User: What surface of the target, a putative transcriptional regulator, does this nanobody cover?

Target sequence: MKKRASDSTGLGVLMVDVKQAAAMCNIGVSTVWKLVKNGKFPKPIAFTPKCVRWKRSDIVEWVKTLSTNDTSAA

Starting binder: QVQLQESGGGLVQPGGSLRLSCAASGDVISIIRSGWYRQAPGHQRELVAVKLNDEPPEYTESVKGRFTISRDNARKMVYLQMNSLKPEDTAVYYCNAVALIRAGGTLEVRGYWGQGTQVTVSS

Computed backbone of the complex, before any changes:
Amino acid sequence: MKKRASDSTGLGVLMVDVKQAAAMCNIGVSTVWKLVKNGKFPKPIAFTPKCVRWKRSDIVEWVKTLSTNDTSAA
Amino acid sequence: QVQLQESGGGLVQPGGSLRLSCAASGDVISIIRSGWYRQAPGHQRELVAVKLNDEPPEYTESVKGRFTISRDNARKMVYLQMNSLKPEDTAVYYCNAVALIRAGGTLEVRGYWGQGTQVTVSS
């Protein structure tokens, strides 16, 4: 069972859950949480303690910022 | 360490086609965002094409309908198919990738640039 009822709330274009965020980035869900824990992924928005989402635009901008930063090739 | 290496550049007549390739080597787990940029003499480097995994590709206006970005995630390859080439497309083309890597036992996300490949479209 895991069709996303939360995706049908009308926020799906603007907000993504962890599964959608992982798919956007071609990484696993557990990897998203590891990166969040270490401060290496955009911080999510907690609508409730158990309902956590990201702005889709925050993820897009975060990755765009990394592509324009030459310090990663040290 | 991670390196990006472009290939497929060269000299071509107007209206011709080229396919650029970019190979990612080293401890790359996955490519998150891939892109192609170009720089002509006397100009700033400009975006040509970019692809975030599940998002539609974006192209600069002057190449829409002529260029196609693609990639092979299993082989860590990024491509740019360039059709209907014009003299204005003459530039050094750079591969760019944002990748998930393993650095010292820790997962990190970093951006990388290739060295560039020359594309010359002579009229």

Expert: It covers a mostly helical surface. One part runs from the target's A23 and M24, through a loop holding N26 and I27, to L35. The other follows a helix from R56 to S67. Numbering is sequential along each chain, not by an antibody scheme. All structures and effects of replacements are computed, not measured. Each round starts from the best design so far, the incumbent, and is compared with it.

User: Should I expect L100->F to boost binding?

Expert: No, expect a steep decline. The binder's L100, in CDR3, rests against the target's I27, T31 and L35. With phenylalanine the binder cannot be placed reliably, perhaps because the rigid ring is too bulky for that patch.

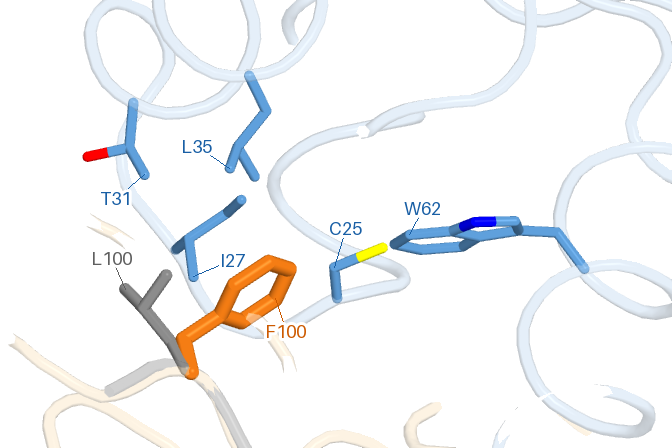
L100->F near target I27, T31 and L35, with the old side chain gray, the new one orange and target residues blue. Here and below, any dashes link polar atoms that lie close in one sampled model; only those that persist from model to model count as bonds in the text.

User: Does R110->K strengthen binding?

Expert: No, predicted binding stays about the same. Neither arginine nor lysine keeps steady contact with the target from this CDR3 position, and the charge is conserved. The starting design remains the incumbent.

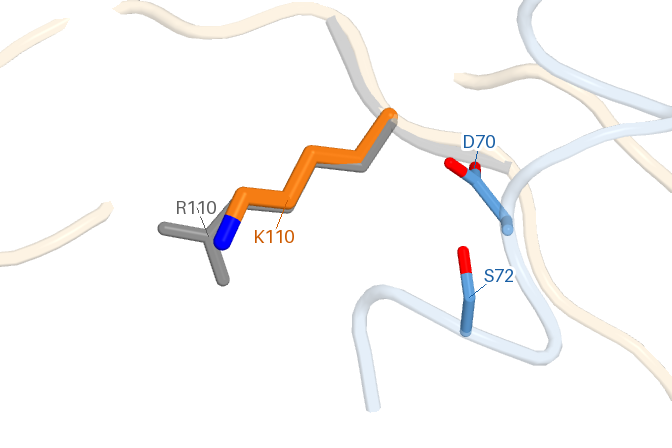
R110->K with target D70 and S72.

User: Would Y112->D be a gain or a loss?

Expert: A large predicted loss. Y112 in the binder's CDR3 only grazes target S72, yet the aspartate variant has no dependable binding mode. So faint a contact doesn't explain the result, though the aromatic ring may support the loop's shape.

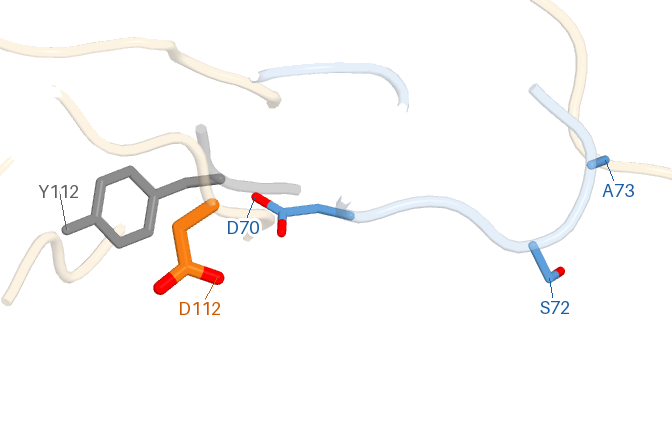
Y112->D with target D70, S72 and A73.

User: After R33->D, does the binder attach better?

Expert: No, it is predicted to attach far less well. R33 in CDR1 lies along the target's V63 and K64 and hydrogen-bonds to S67. No convincing complex emerges with aspartate, which reverses the charge and is probably too short to do either job.

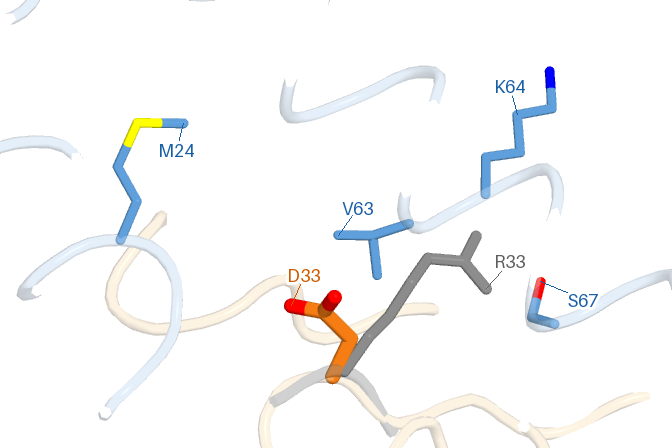
R33->D laid onto the earlier design's pose, with target V63, K64 and S67.

User: If we make V98->Q, do we lose affinity?

Expert: Yes, predicted affinity falls sharply. V98 in CDR3 sits against the target's L66 and S67, and glutamine leaves the binder's placement uncertain. A longer, polar side chain likely fits poorly where a compact hydrocarbon meets the helix.

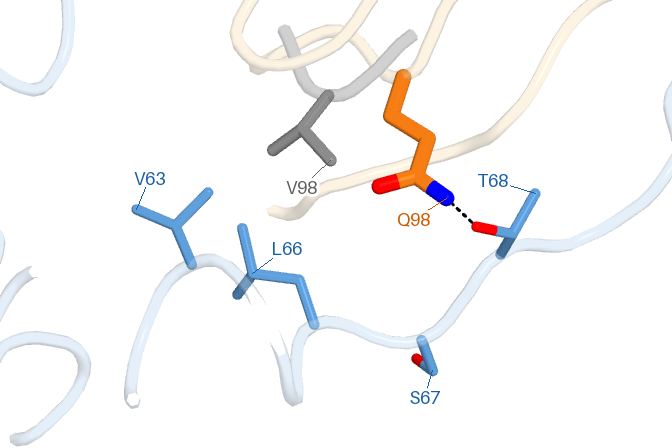
V98->Q with target V63, L66 and S67.

User: What's the likely effect of N53->T + L100->F + G111->E?

Expert: Likely a large loss in binding. In the incumbent, N53 of CDR2 hydrogen-bonds to the target backbone at A23 and M24 and touches N26. In CDR3, L100 covers the patch around target I27, and G111 brushes target L66 and S72. The variant has no trustworthy pose. L100->F was very damaging alone and could suffice, so the other replacements can't be judged.

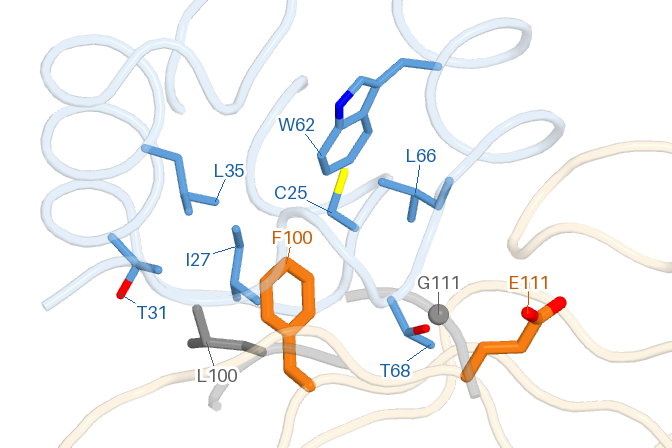
L100->F + G111->E with target I27, T31, L35 and L66.

User: Should I expect R110->S to boost binding?

Expert: No, expect no real change. Serine, like arginine, has no lasting contact here. Elsewhere, packing is lost between binder I32 and target I27, and between binder N96 and target S67, at no evident cost. Position 110 seems not to need its charge, and the incumbent stays.

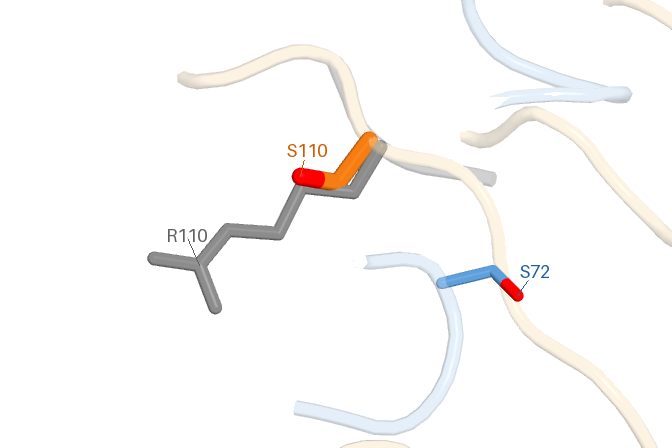
R110->S with target S72.

User: Does E55->T + N96->Q + L100->V strengthen binding?

Expert: No, modelled binding is about the same. In CDR2, E55 touches target M24 and forms a salt bridge with R56, whereas threonine only skims R56. In CDR3, Q96 stays against target S67 but lacks the hydrogen bond N96 makes to its backbone, and V100 reaches I27 but not T31 or L35.

Binder N53 gains packing with target M24, while binder I32 and R33 lose theirs with I27 and K64 respectively. A smaller aliphatic residue at 100 appears tolerable, at least in this company. None of these replacements is carried forward.

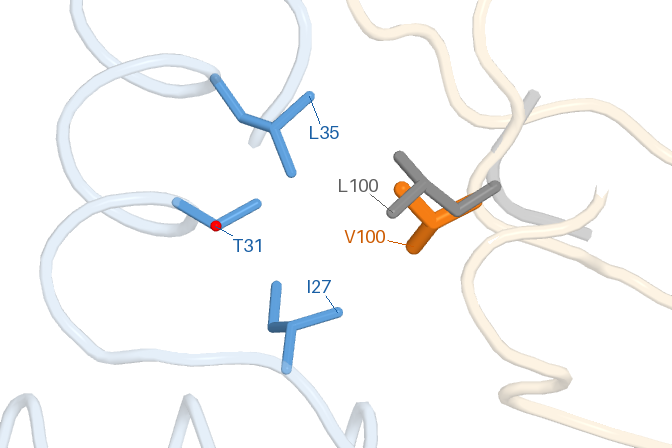
L100->V with target I27, T31 and L35.

User: Would L52->M be a gain or a loss?

Expert: A predicted gain. Leucine at this CDR2 position contacts the target's V60 and V63. Methionine keeps both and also reaches M24, although binder I32 loses its packing with target I27. The flexible, unbranched chain probably bridges the two helices better. This variant becomes the incumbent.

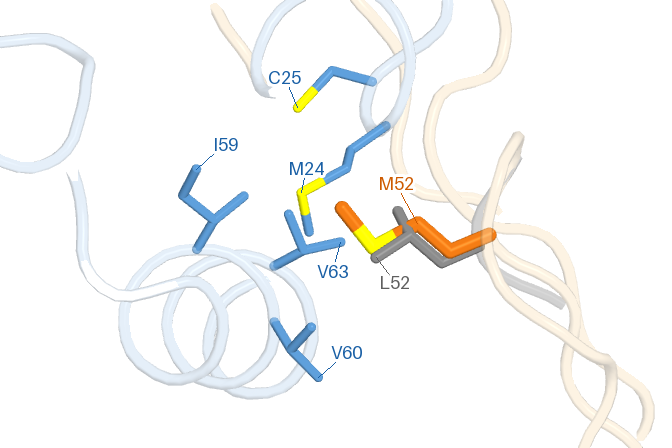
L52->M with target M24, V60 and V63.

User: After I31->W + M52->L + V109->H, does the binder attach better?

Expert: No, it is expected to attach far less well. In the incumbent, the backbone of I31 in CDR1 hydrogen-bonds to target N26, M52 spans M24, V60 and V63, and V109 in CDR3 nestles among L35, W62 and L66. The variant cannot be positioned with confidence. It undoes the methionine gain, adds bulk at 31 and brings a polar ring to a hydrophobic patch, but the blame can't be apportioned.

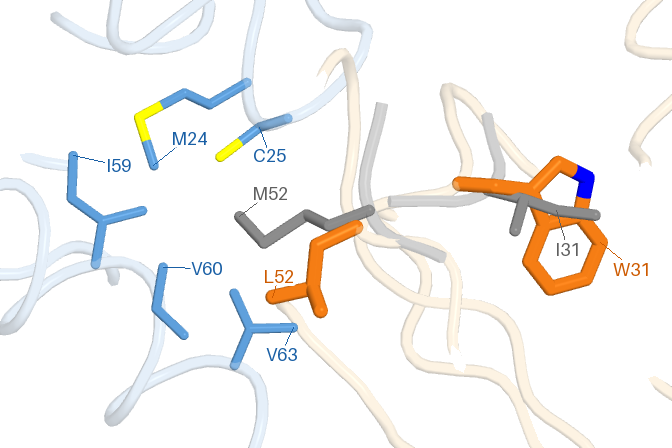
M52->L + I31->W laid onto the earlier design's pose, with target M24, C25, V60 and V63.

User: If we make S30->M, do we lose affinity?

Expert: Yes, computed affinity drops a long way. S30 in CDR1 hydrogen-bonds to the backbone of target N26, and methionine gives no reliable complex. The cause could be the missing hydroxyl or crowding against the target's loop, and this round alone can't separate them.

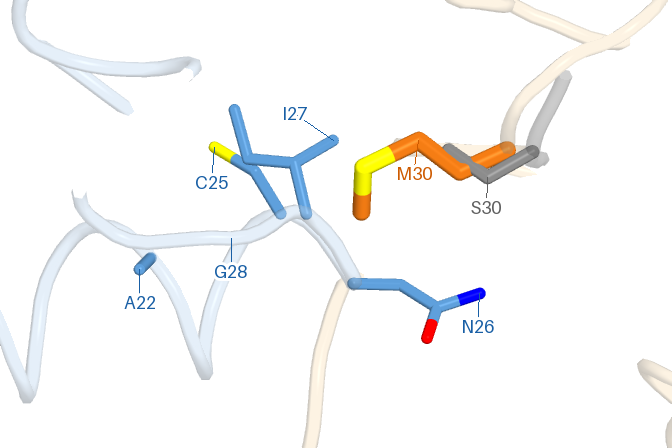
S30->M laid onto the earlier design's pose, with target C25, N26 and I27.

User: What's the likely effect of E55->W?

Expert: Likely a loss in binding. Tryptophan leans on target R56 but gives up glutamate's salt bridge to it and the contact with M24. Binder M52 also comes away from target V60. The large ring apparently doesn't repay what it displaces, so the incumbent stays.

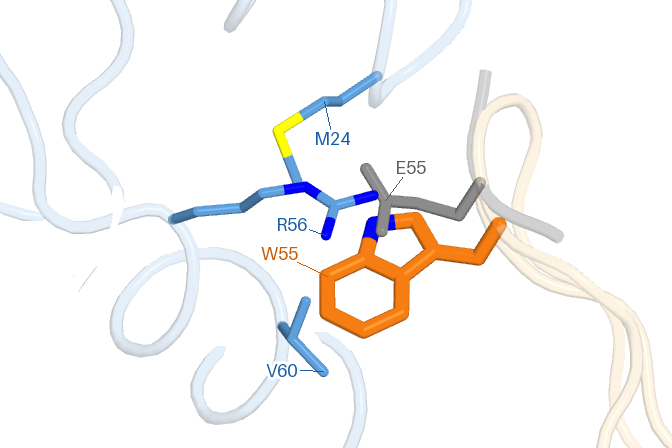
E55->W with target M24, R56 and V60.

User: Should I expect E55->I to boost binding?

Expert: Yes, a boost is likely. Isoleucine also trades the salt bridge and M24 contact for packing against target R56. Binder M52, N53 and D54 lose packing with target V60, N26 and A23 respectively, so the contacts don't explain the gain. A compact side chain may simply fit better than tryptophan and cost less to remove from water than glutamate. The new incumbent carries L52->M + E55->I.

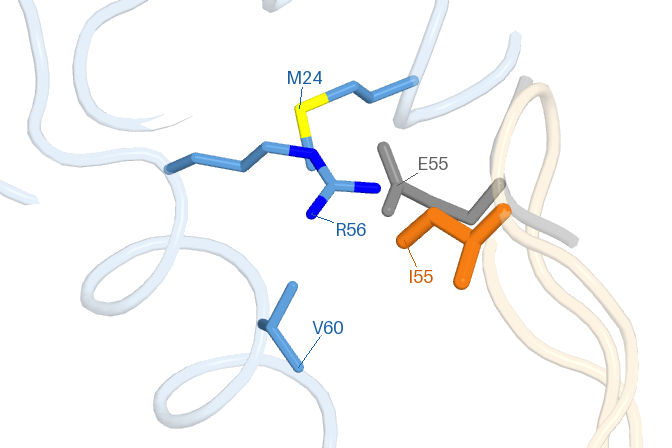
E55->I with target M24, R56 and V60.

User: Does L100->R strengthen binding?

Expert: No, predicted binding gets much weaker. Leucine's fit against target I27, T31 and L35 gives way to an uncertain pose. Arginine is long and charged, and together with phenylalanine and valine it suggests that this largely nonpolar patch suits a modest aliphatic side chain.

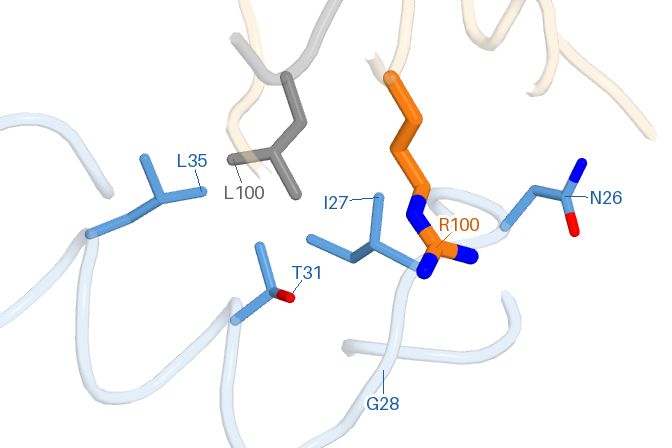
L100->R with target I27, T31 and L35.

User: Would S30->A be a gain or a loss?

Expert: Neither, by prediction. Alanine gives up the hydrogen bond to the target's N26 backbone and only lightly touches N26 and I27. That bond therefore looks dispensable, which points to size as methionine's problem. The incumbent keeps serine.

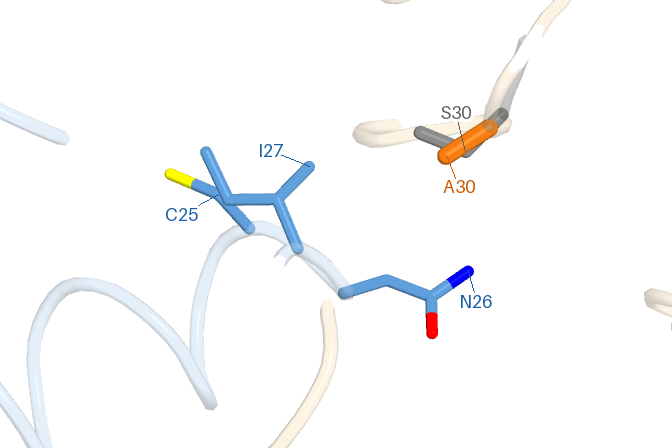
S30->A with target C25, N26 and I27.

User: After M52->I, does the binder attach better?

Expert: No, it is modelled as attaching far less well. The incumbent's M52 lies against target M24 and V63, while isoleucine yields no credible placement. Leucine and methionine both fit here, so hydrophobicity seems insufficient. Isoleucine's branch next to the backbone may be the obstacle.

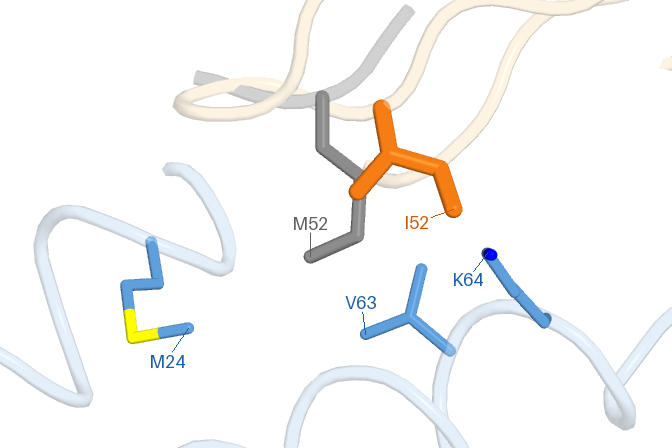
M52->I with target M24, V63 and K64.

User: If we make S30->A + D54->L + A103->L, do we lose affinity?

Expert: No, we are predicted to gain it. D54 in CDR2 only grazes the target's A23, M24 and R56, whereas leucine settles against A23 and M24 and hydrogen-bonds to R56 through its own backbone. A30 again drops the bond to target N26, and position 103 in CDR3 has no steady contact before or after. A salt bridge also appears between binder E108 and target K40.

L54 is a plausible source of the gain, since S30->A alone changed little, but no variant isolates it. All three replacements enter the incumbent.

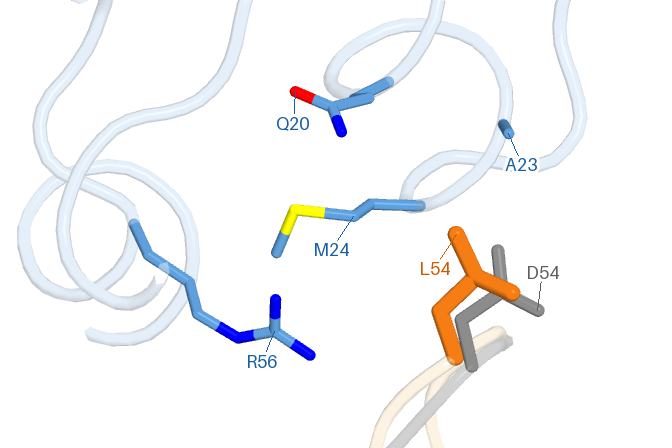
D54->L with target A23, M24 and R56.

User: Which design comes out best overall?

Expert: The one carrying S30->A + L52->M + D54->L + E55->I + A103->L. It is predicted to bind far better than the start, and its interface is modelled with confidence.

Its sequence: QVQLQESGGGLVQPGGSLRLSCAASGDVIAIIRSGWYRQAPGHQRELVAVKMNLIPPEYTESVKGRFTISRDNARKMVYLQMNSLKPEDTAVYYCNAVALIRLGGTLEVRGYWGQGTQVTVSS

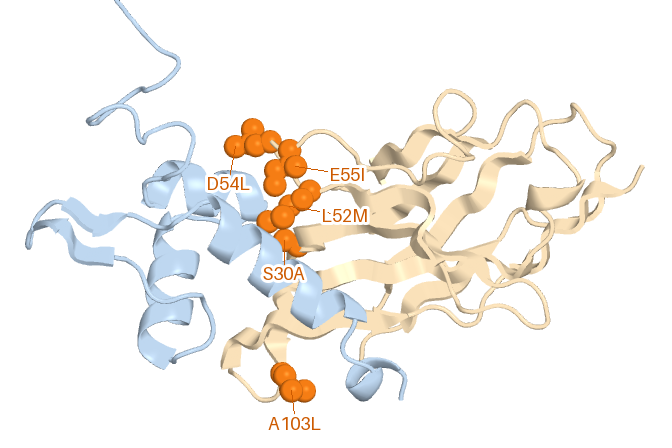
The whole final complex, with the target pale blue, the binder pale orange and side chains that differ from the start as orange spheres.

User: What does this target want from a binder?

Expert: The predictions favor well-sized hydrophobic side chains, supported by hydrogen bonds. In CDR2, that means flexible methionine at 52 against target M24 and V63, leucine at 54 over A23 and M24, and isoleucine at 55, which ends up against M24. In CDR3, they favor modest aliphatic residues: V98 against target V63, L66 and S67, L100 against I27, T31 and L35, and V109 against L35, W62 and L66. In CDR1, I32 covers target C25 and V63, and position 30 does best kept small.

On the polar side, binder R33 and N96 hydrogen-bond to target S67, N53 to the A23 backbone, and the backbone of I31 to N26, while E108 pairs with target K40. The starting salt bridge to target R56 appears expendable.

The predictions argue against long or bulky side chains at binder positions 30 and 100, tryptophan at 55, isoleucine at 52 and glutamine at 98. They also disfavor aspartate in place of R33, or in place of Y112 even though that tyrosine hardly meets the target.